# Tuning a nanobody against a Flavobacteriaceae RidA family protein

The target was a RidA family protein from Flavobacteriaceae, and the binder was a nanobody (VHH).

Target sequence: MKKLIYLLAISASLAMQSCKNNSESSTNNSDSTANAVNNKKKQIMEKRIINPWDYQDNFGYVQAVEIKNPQGTLYCAGQAALNAEGQPSSADMPGQLTQSLENLEIVIAKSGYNCKDIVRLNFYTTSVPELLACWKIFTDWAARHDVKQASTMLEVKGLFIESLKVEIEATVVK

Starting nanobody: QVQLVESGGGLVQAGGSLRLSCAASGSLSNIILMGWYRQAPGKQRELVAAILFNGSLYYADSVKGRFTLSRDNAKNTVYLQMNSLKPEDTAVYYCNVKLKDEYWGQGTQVTVSS

Modelled complex:
Amino acid sequence: MKKLIYLLAISASLAMQSCKNNSESSTNNSDSTANAVNNKKKQIMEKRIINPWDYQDNFGYVQAVEIKNPQGTLYCAGQAALNAEGQPSSADMPGQLTQSLENLEIVIAKSGYNCKDIVRLNFYTTSVPELLACWKIFTDWAARHDVKQASTMLEVKGLFIESLKVEIEATVVK
Amino acid sequence: QVQLVESGGGLVQAGGSLRLSCAASGSLSNIILMGWYRQAPGKQRELVAAILFNGSLYYADSVKGRFTLSRDNAKNTVYLQMNSLKPEDTAVYYCNVKLKDEYWGQGTQVTVSS
Repeated sequence: MKKLIYLLAISASLAMQSCKNNSESSTNNSDSTANAVNNKKKQIMEKRIINPWDYQDNFGYVQAVEIKNPQGTLYCAGQAALNAEGQPSSADMPGQLTQSLENLEIVIAKSGYNCKDIVRLNFYTTSVPELLACWKIFTDWAARHDVKQASTMLEVKGLFIESLKVEIEATVVK
Repeated sequence: QVQLVESGGGLVQAGGSLRLSCAASGSLSNIILMGWYRQAPGKQRELVAAILFNGSLYYADSVKGRFTLSRDNAKNTVYLQMNSLKPEDTAVYYCNVKLKDEYWGQGTQVTVSS
């Protein structure tokens, strides 16, 4: 209970910000037709990356992704190194990370979303050292798909099936 | 941007000891991982021991209790003390640093005779 609250509290530390955002509007259009078109344009999704620091760059994540006016949100189940029949891989961490990312691509594509629209990736692993030793597999994958996401990485006692080493949970917003 | 210089390899009888060193120079901010890999003939390169960004130490099961990784922060140098060496430890040992990119040393041969 307290460990889960502590981990969530780390993720929620952004709640202590009391900064006022200036929502300055520069819409001075008096044309009623232009105003209707401008109102529809203001409902278009906006995505903003926020990085107060740069230390996260080598790890391949961003500090926050802000979404305004989303058209859809996809919550993916955690993806691990399971084949199409649900059988777990016996591969090492690099092999399991690769297969987990491939499975995630399949789920996202099947849902009519694109990997570039990923806003959050959570990583659950039985070994952070092994995962970080092959982390370039992920950062290369993220670069190929133009993914810029908030992330959390946790070392866990075990995954759903004992032989699994990494599981990836995505949130996708378009 | 990062250069790694390894030393300390050689030939040793089973049960013996060697100490590898890896001196790192260049831009070393925000290290993800620094440590040692090894590659035996016909095998894939495997992680042996590492120090993580938070100072935690990792050891492969095959070397746990026999190998000790330490570092000298002032010299940006890591050391791998290898005790109770076995013929199975015979490999080329590579120093590795992971940042945004990966950097590798040239490798140093360790040969453990039976």

Numbering runs sequentially along each chain, with no antibody scheme applied. The starting site combined the target's Y55, N58 and F59 with a helical, largely nonpolar patch at P129, L132 and A133. Every structure and binding effect described here was predicted by computation, not measured.

All mutations were in the nanobody. Each trial was built on and compared with the reference, meaning the best design up to that point.

## Trial 1: K98Y/L99T

In CDR3, K98 lay against target A133 and hydrogen bonded to its backbone, while L99 only grazed target N58. The pair gave a predicted loss and was dropped. No reliable pose emerged, so the cause could have been the bulky tyrosine, the small polar threonine, or both.

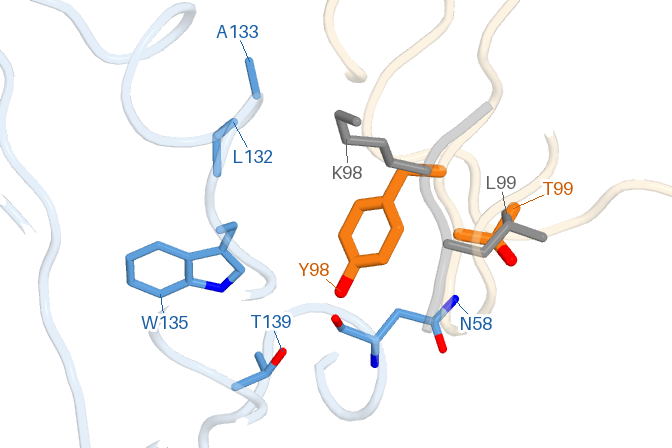
K98Y/L99T overlaid on the reference pose near target N58, A133 and W135, with old side chains gray, new ones orange and target residues blue. The close-ups each come from a single predicted structure, whose polar contacts are dashed; the text goes by what most predictions agree on, which may be fewer bonds.

## Trial 2: F53M

The ring of F53, in CDR2, rested on target F59 and L132. Methionine was computed to be strongly unfavorable, and the complex could not be modelled with confidence. Both side chains are hydrophobic, so the flat, rigid shape of phenylalanine probably mattered.

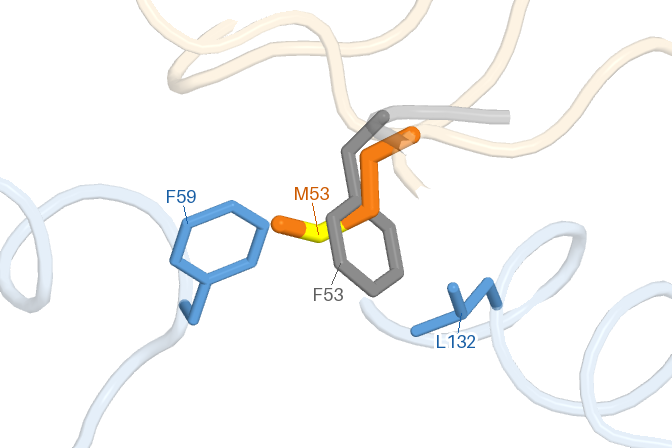
F53M beside target F59 and L132.

## Trial 3: N30D/Y58M

N30 in CDR1 touched target Y55 and N58, with a backbone hydrogen bond to the latter. The nanobody's Y58, in CDR2, sat on target P129. A large predicted loss followed, with no dependable pose. Adding a charge at the interface and removing a ring from the proline were both plausible causes.

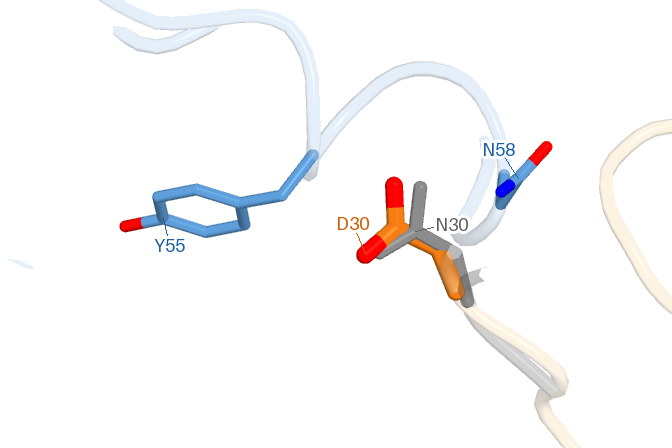
N30D with target Y55 and N58.

## Trial 4: L33I/N54D

L33 in CDR1 contacted target L132 and A133, whereas N54 in CDR2 had no consistent partner. This pair was computed to be favorable and became the reference.

I33 kept both contacts and added target P129, while D54 just brushed target L4. Isoleucine branches closer to the backbone than leucine and may have fitted the nonpolar patch better, although the aspartate's share could not be separated.

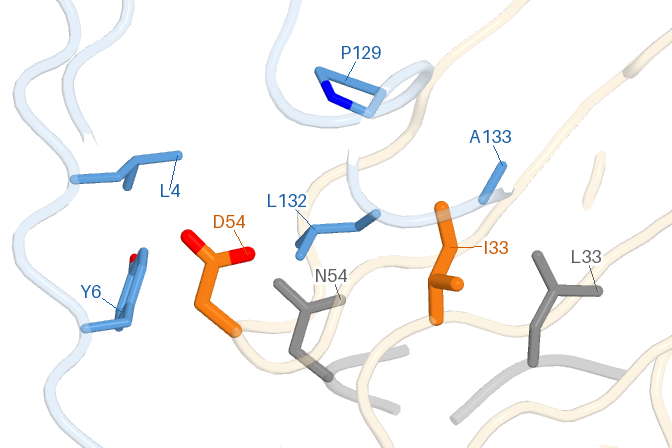
L33I/N54D near target L4, P129, L132 and A133.

## Trial 5: K98L

CDR3's K98 still packed against target A133 and hydrogen bonded to its backbone. Leucine brought a predicted gain and was carried forward.

L98 gave up that bond and settled against target W135 and K136. It likely offered the tryptophan a better hydrophobic partner while removing a positive charge near the target's lysine. Losing a hydrogen bond can be worthwhile, since a polar group has to shed water to form one.

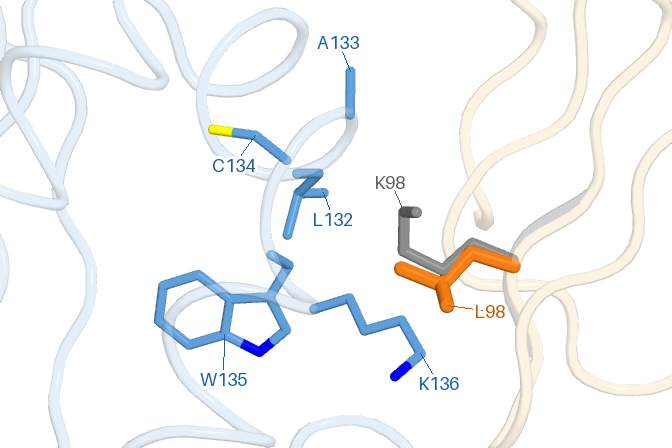
K98L with target A133, W135 and K136.

## Trial 6: Y58F/K100R

By now the nanobody's Y58 both sat on target P129 and hydrogen bonded to target E130. K100 in CDR3 barely reached target N58. The computed effect was essentially neutral, so the reference stayed.

F58 retained the proline contact without the hydrogen bond, and R100 remained peripheral. Unless the two mutations offset each other, the tyrosine's hydroxyl contributed little.

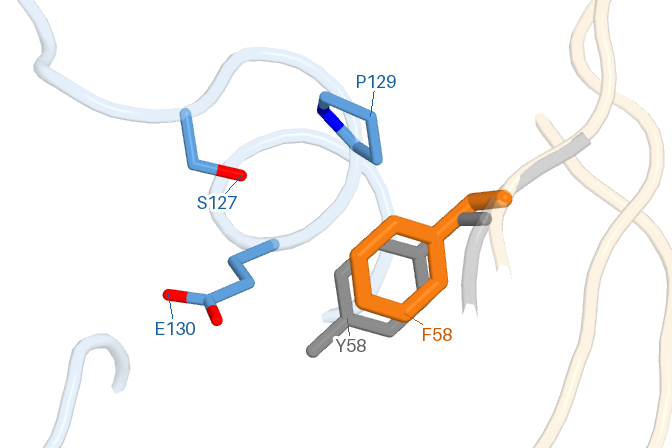
Y58F beside target S127, P129 and E130.

## Trial 7: S29T/L99M

S29 in CDR1 made no lasting target contact, and L99 in CDR3 skimmed target N58. Together the mutations produced a predicted gain, and both joined the reference.

T29 and M99 each touched target N58 only lightly, which did little to explain the result. A subtle effect on loop shape was possible.

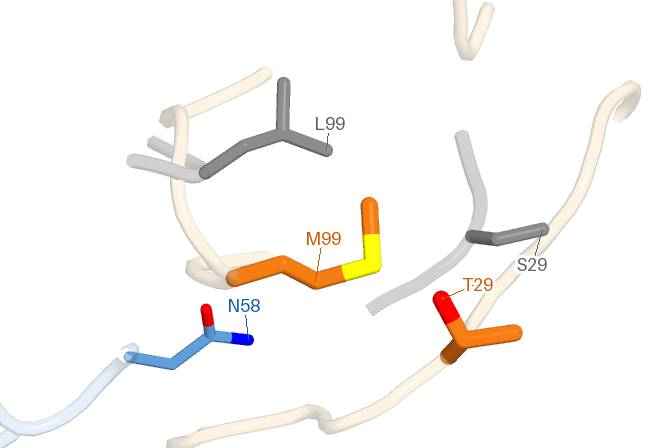
S29T/L99M around target N58.

## Trial 8: I32H/D54N

I32 in CDR1 bridged target N58, F59 and L132, while D54 in CDR2 had a faint contact with target K3. The combination was computed to be highly unfavorable and left no trustworthy pose. A polar histidine may have suited the hydrophobic F59 and L132 poorly, but reverting position 54 could also have contributed.

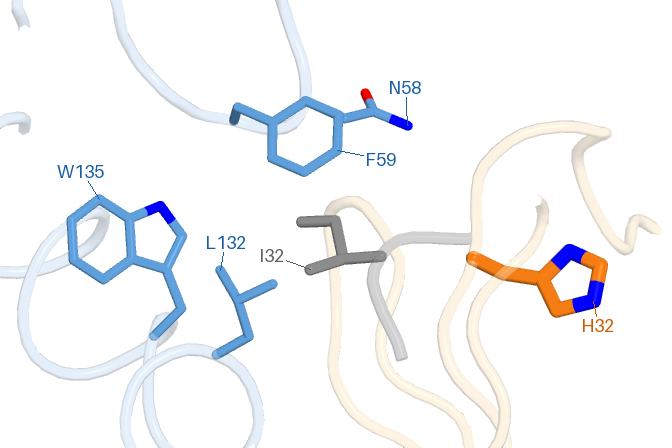
I32H overlaid on the reference pose, with target N58, F59, L132 and W135.

## Trial 9: L52I

L52 in CDR2 leaned on target P129. Swapping it for its isomer led to a predicted loss.

I52 still touched the proline, and the nanobody's framework Y37 gained packing against target A133, so the contacts offered no clear explanation. Branching next to the backbone may have been awkward at this spot in the loop.

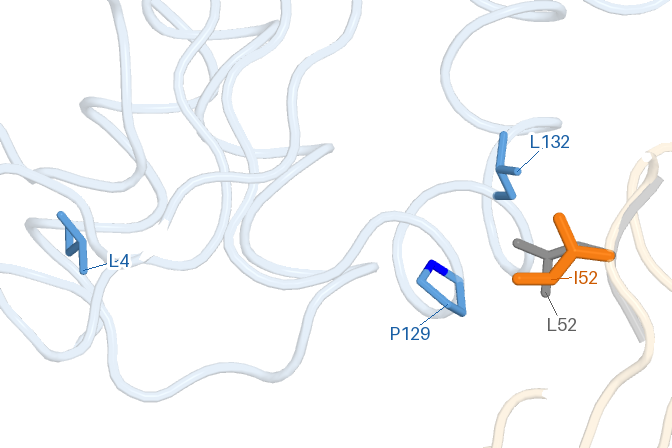
L52I near target L4, P129 and L132.

## Trial 10: I33R/D54E

I33 covered target P129, L132 and A133, and D54 lay at the fringe near target K3. The predicted loss was large.

The nanobody shifted. R33 contacted only target A133, hydrogen bonding to its backbone, and E54 grazed target V128, P129 and L132. The nanobody's T29, N30 and I32 gained contacts, but its Y37 lost a hydrogen bond to the target A133 backbone, its F53 left target L132, and its Y58 left target P129. A long, charged arginine on the nonpolar patch was the likelier culprit, though it was not tested alone.

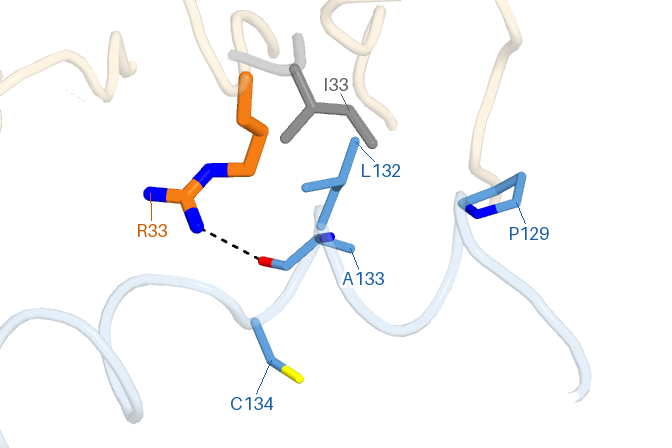
I33R with target P129, L132, A133 and C134.

## Trial 11: Y58A/K100L

The nanobody's Y58 engaged target P129 and E130, while its K100 hardly touched target N58. This pair was computed to be very unfavorable.

A58 still reached the proline but could not bond to E130, and L100 stayed marginal. Because the phenylalanine variant had lost the same bond without apparent cost, the missing ring was the more likely problem. An effect from position 100 remained possible.

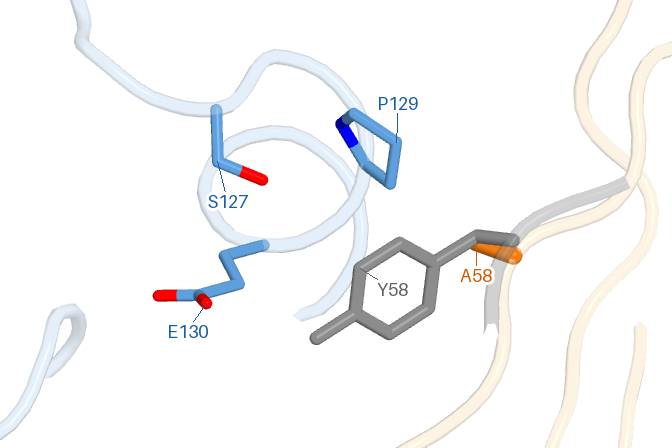
Y58A near target S127, P129 and E130.

## Trial 12: Y58N/M99N

Asparagine replaced both the nanobody's Y58, partner of target P129 and E130, and its M99, which brushed target N58. The result was a steep predicted loss.

The new residue 58 touched P129 without bonding to E130. N99 still only grazed target N58, and the nanobody's N30 gained packing there. A small amide probably could not match an aromatic face against proline, although losing the methionine may have added to the cost.

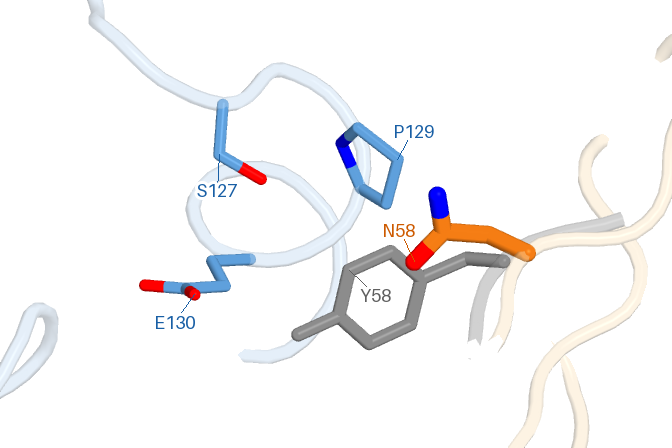
Y58N with target S127, P129 and E130.

## Trial 13: L52K/S56R

Within CDR2, L52 contacted target P129 and S56 had no regular partner. These mutations were computed to be strongly unfavorable, and no convincing pose was found. Lysine would have put a charge on a nonpolar contact, and both new side chains may have been repelled by the target's nearby K2 and K3.

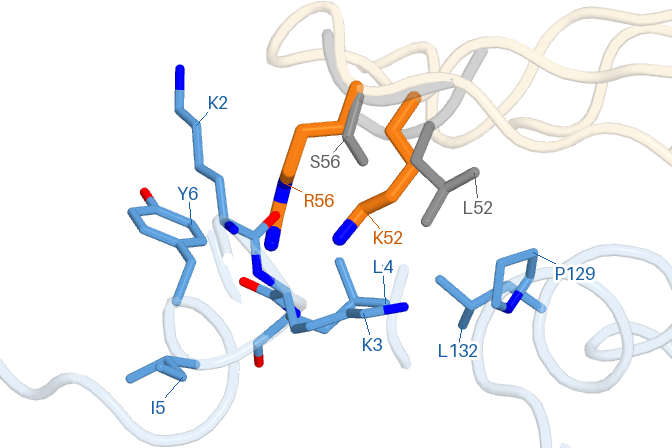
L52K/S56R overlaid on the reference pose, with target K2, K3, L4, P129 and L132.

## Trial 14: L52F

Here L52, which rested on target P129, was enlarged on its own. A major predicted loss resulted.

F52 reached both P129 and L132 on the target, but the pose moved. The nanobody's T29 and N30 gained contacts with target N58, while its I33 lost target P129, its framework L47 lost target A133, and its Y58 lost the bond to target E130. The ring appeared too bulky, making an extra contact at its neighbors' expense.

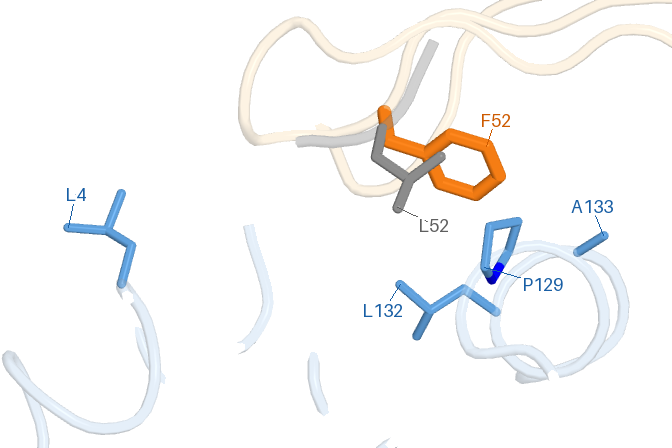
L52F among target L4, P129, L132 and A133.

## Trial 15: L52A/F53Q

L52 lay on target P129, and its neighbor F53 by this stage packed against target L4, F59 and L132. The double mutation was computed to be unfavorable.

A52 barely reached P129 and L132, Q53 had no steady contact, and the nanobody's S56 picked up P129. The loss of hydrophobic packing probably accounted for the direction. The contacts did not explain why the drop was milder than for F53M alone.

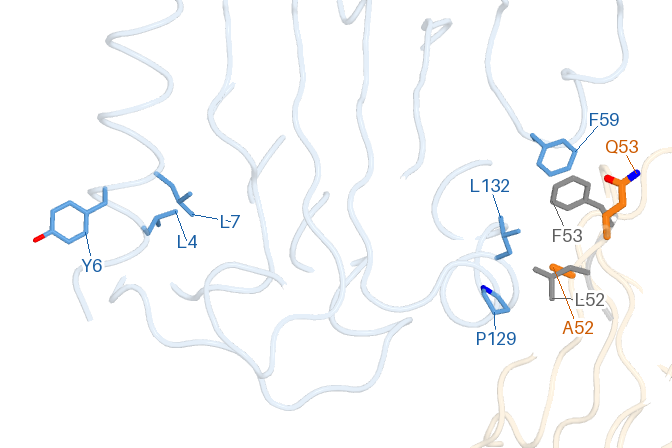
L52A/F53Q near target L4, F59, P129 and L132.

## Trial 16: L52F/F53I

This trial put a ring in place of L52, the contact for target P129, and removed the F53 ring from target L4, F59 and L132. The predicted loss was severe, with no confident placement of the nanobody. L52F had already been costly alone, and a smaller neighbor did not rescue it.

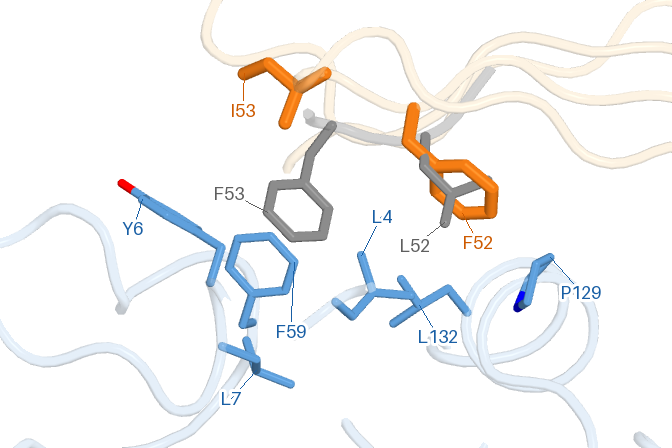
L52F/F53I overlaid on the reference pose, with target L4, F59, P129 and L132.

## Trial 17: I33W/F53Y

I33 contacted target P129, L132 and A133, and F53 contacted target L4, F59 and L132. Enlarging both was computed to be deeply unfavorable and yielded no reliable pose. Tryptophan may have crowded the helix, or the tyrosine hydroxyl may have been stranded among nonpolar residues.

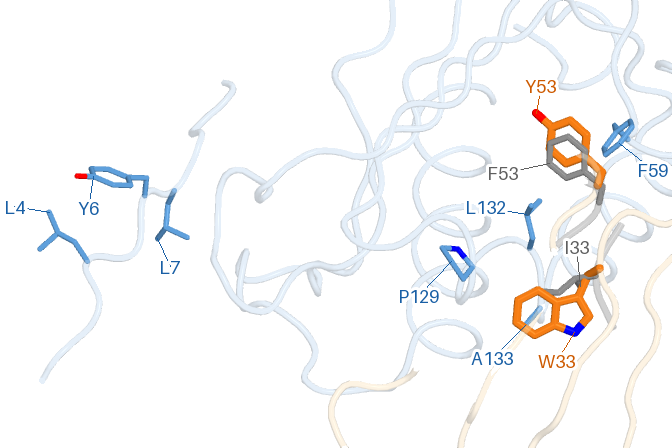
I33W/F53Y with target L4, F59, P129, L132 and A133.

## Trial 18: I32V

I32 in CDR1 spanned target N58, F59 and L132. Shortening it to valine made almost no predicted difference, and the reference was retained. V32 preserved all three contacts, suggesting that isoleucine's extra carbon was dispensable.

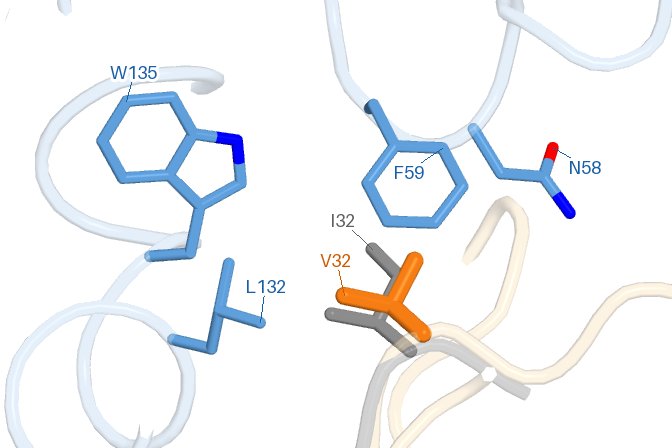
I32V beside target N58, F59, L132 and W135.

## The final design and what the target wants

The best design came from trial 7 and carried S29T/L33I/N54D/K98L/L99M. It represented a large predicted gain over the start, and its interface was modelled with confidence.

Final nanobody: QVQLVESGGGLVQAGGSLRLSCAASGSLTNIIIMGWYRQAPGKQRELVAAILFDGSLYYADSVKGRFTLSRDNAKNTVYLQMNSLKPEDTAVYYCNVLMKDEYWGQGTQVTVSS

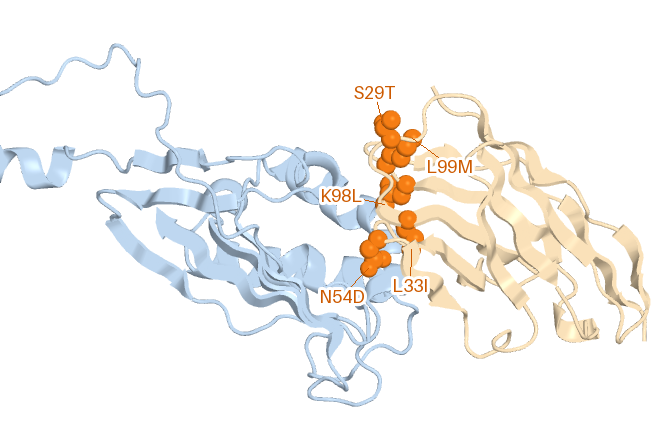
The final complex, with the target pale blue, the nanobody pale orange and side chains that differ from the start as orange spheres.

The predictions favored close-fitting hydrophobic side chains over the target's F59, P129, L132, A133 and W135. On the nanobody, that meant isoleucine or valine at 32 and phenylalanine at 53, both against target F59 and L132. Leucine was preferred at 52, on target P129, and at 98, on target W135. Isoleucine at 33 and an aromatic ring at 58 also looked best around the proline, though that evidence came from paired mutations.

Around this core, the nanobody's N30 made a backbone hydrogen bond to target N58, its framework Y37 and L47 held target A133, and its E102 packed against target K136. Nanobody positions 29, 54 and 99 changed in favorable pairs but barely touched the target, so their individual value stayed uncertain.

The predictions argued against extra bulk or charge at nanobody positions 33 and 52, and against removing the rings at 53 and 58. They also gave little reason to chase hydrogen bonds or added contacts at the expense of a snug nonpolar fit.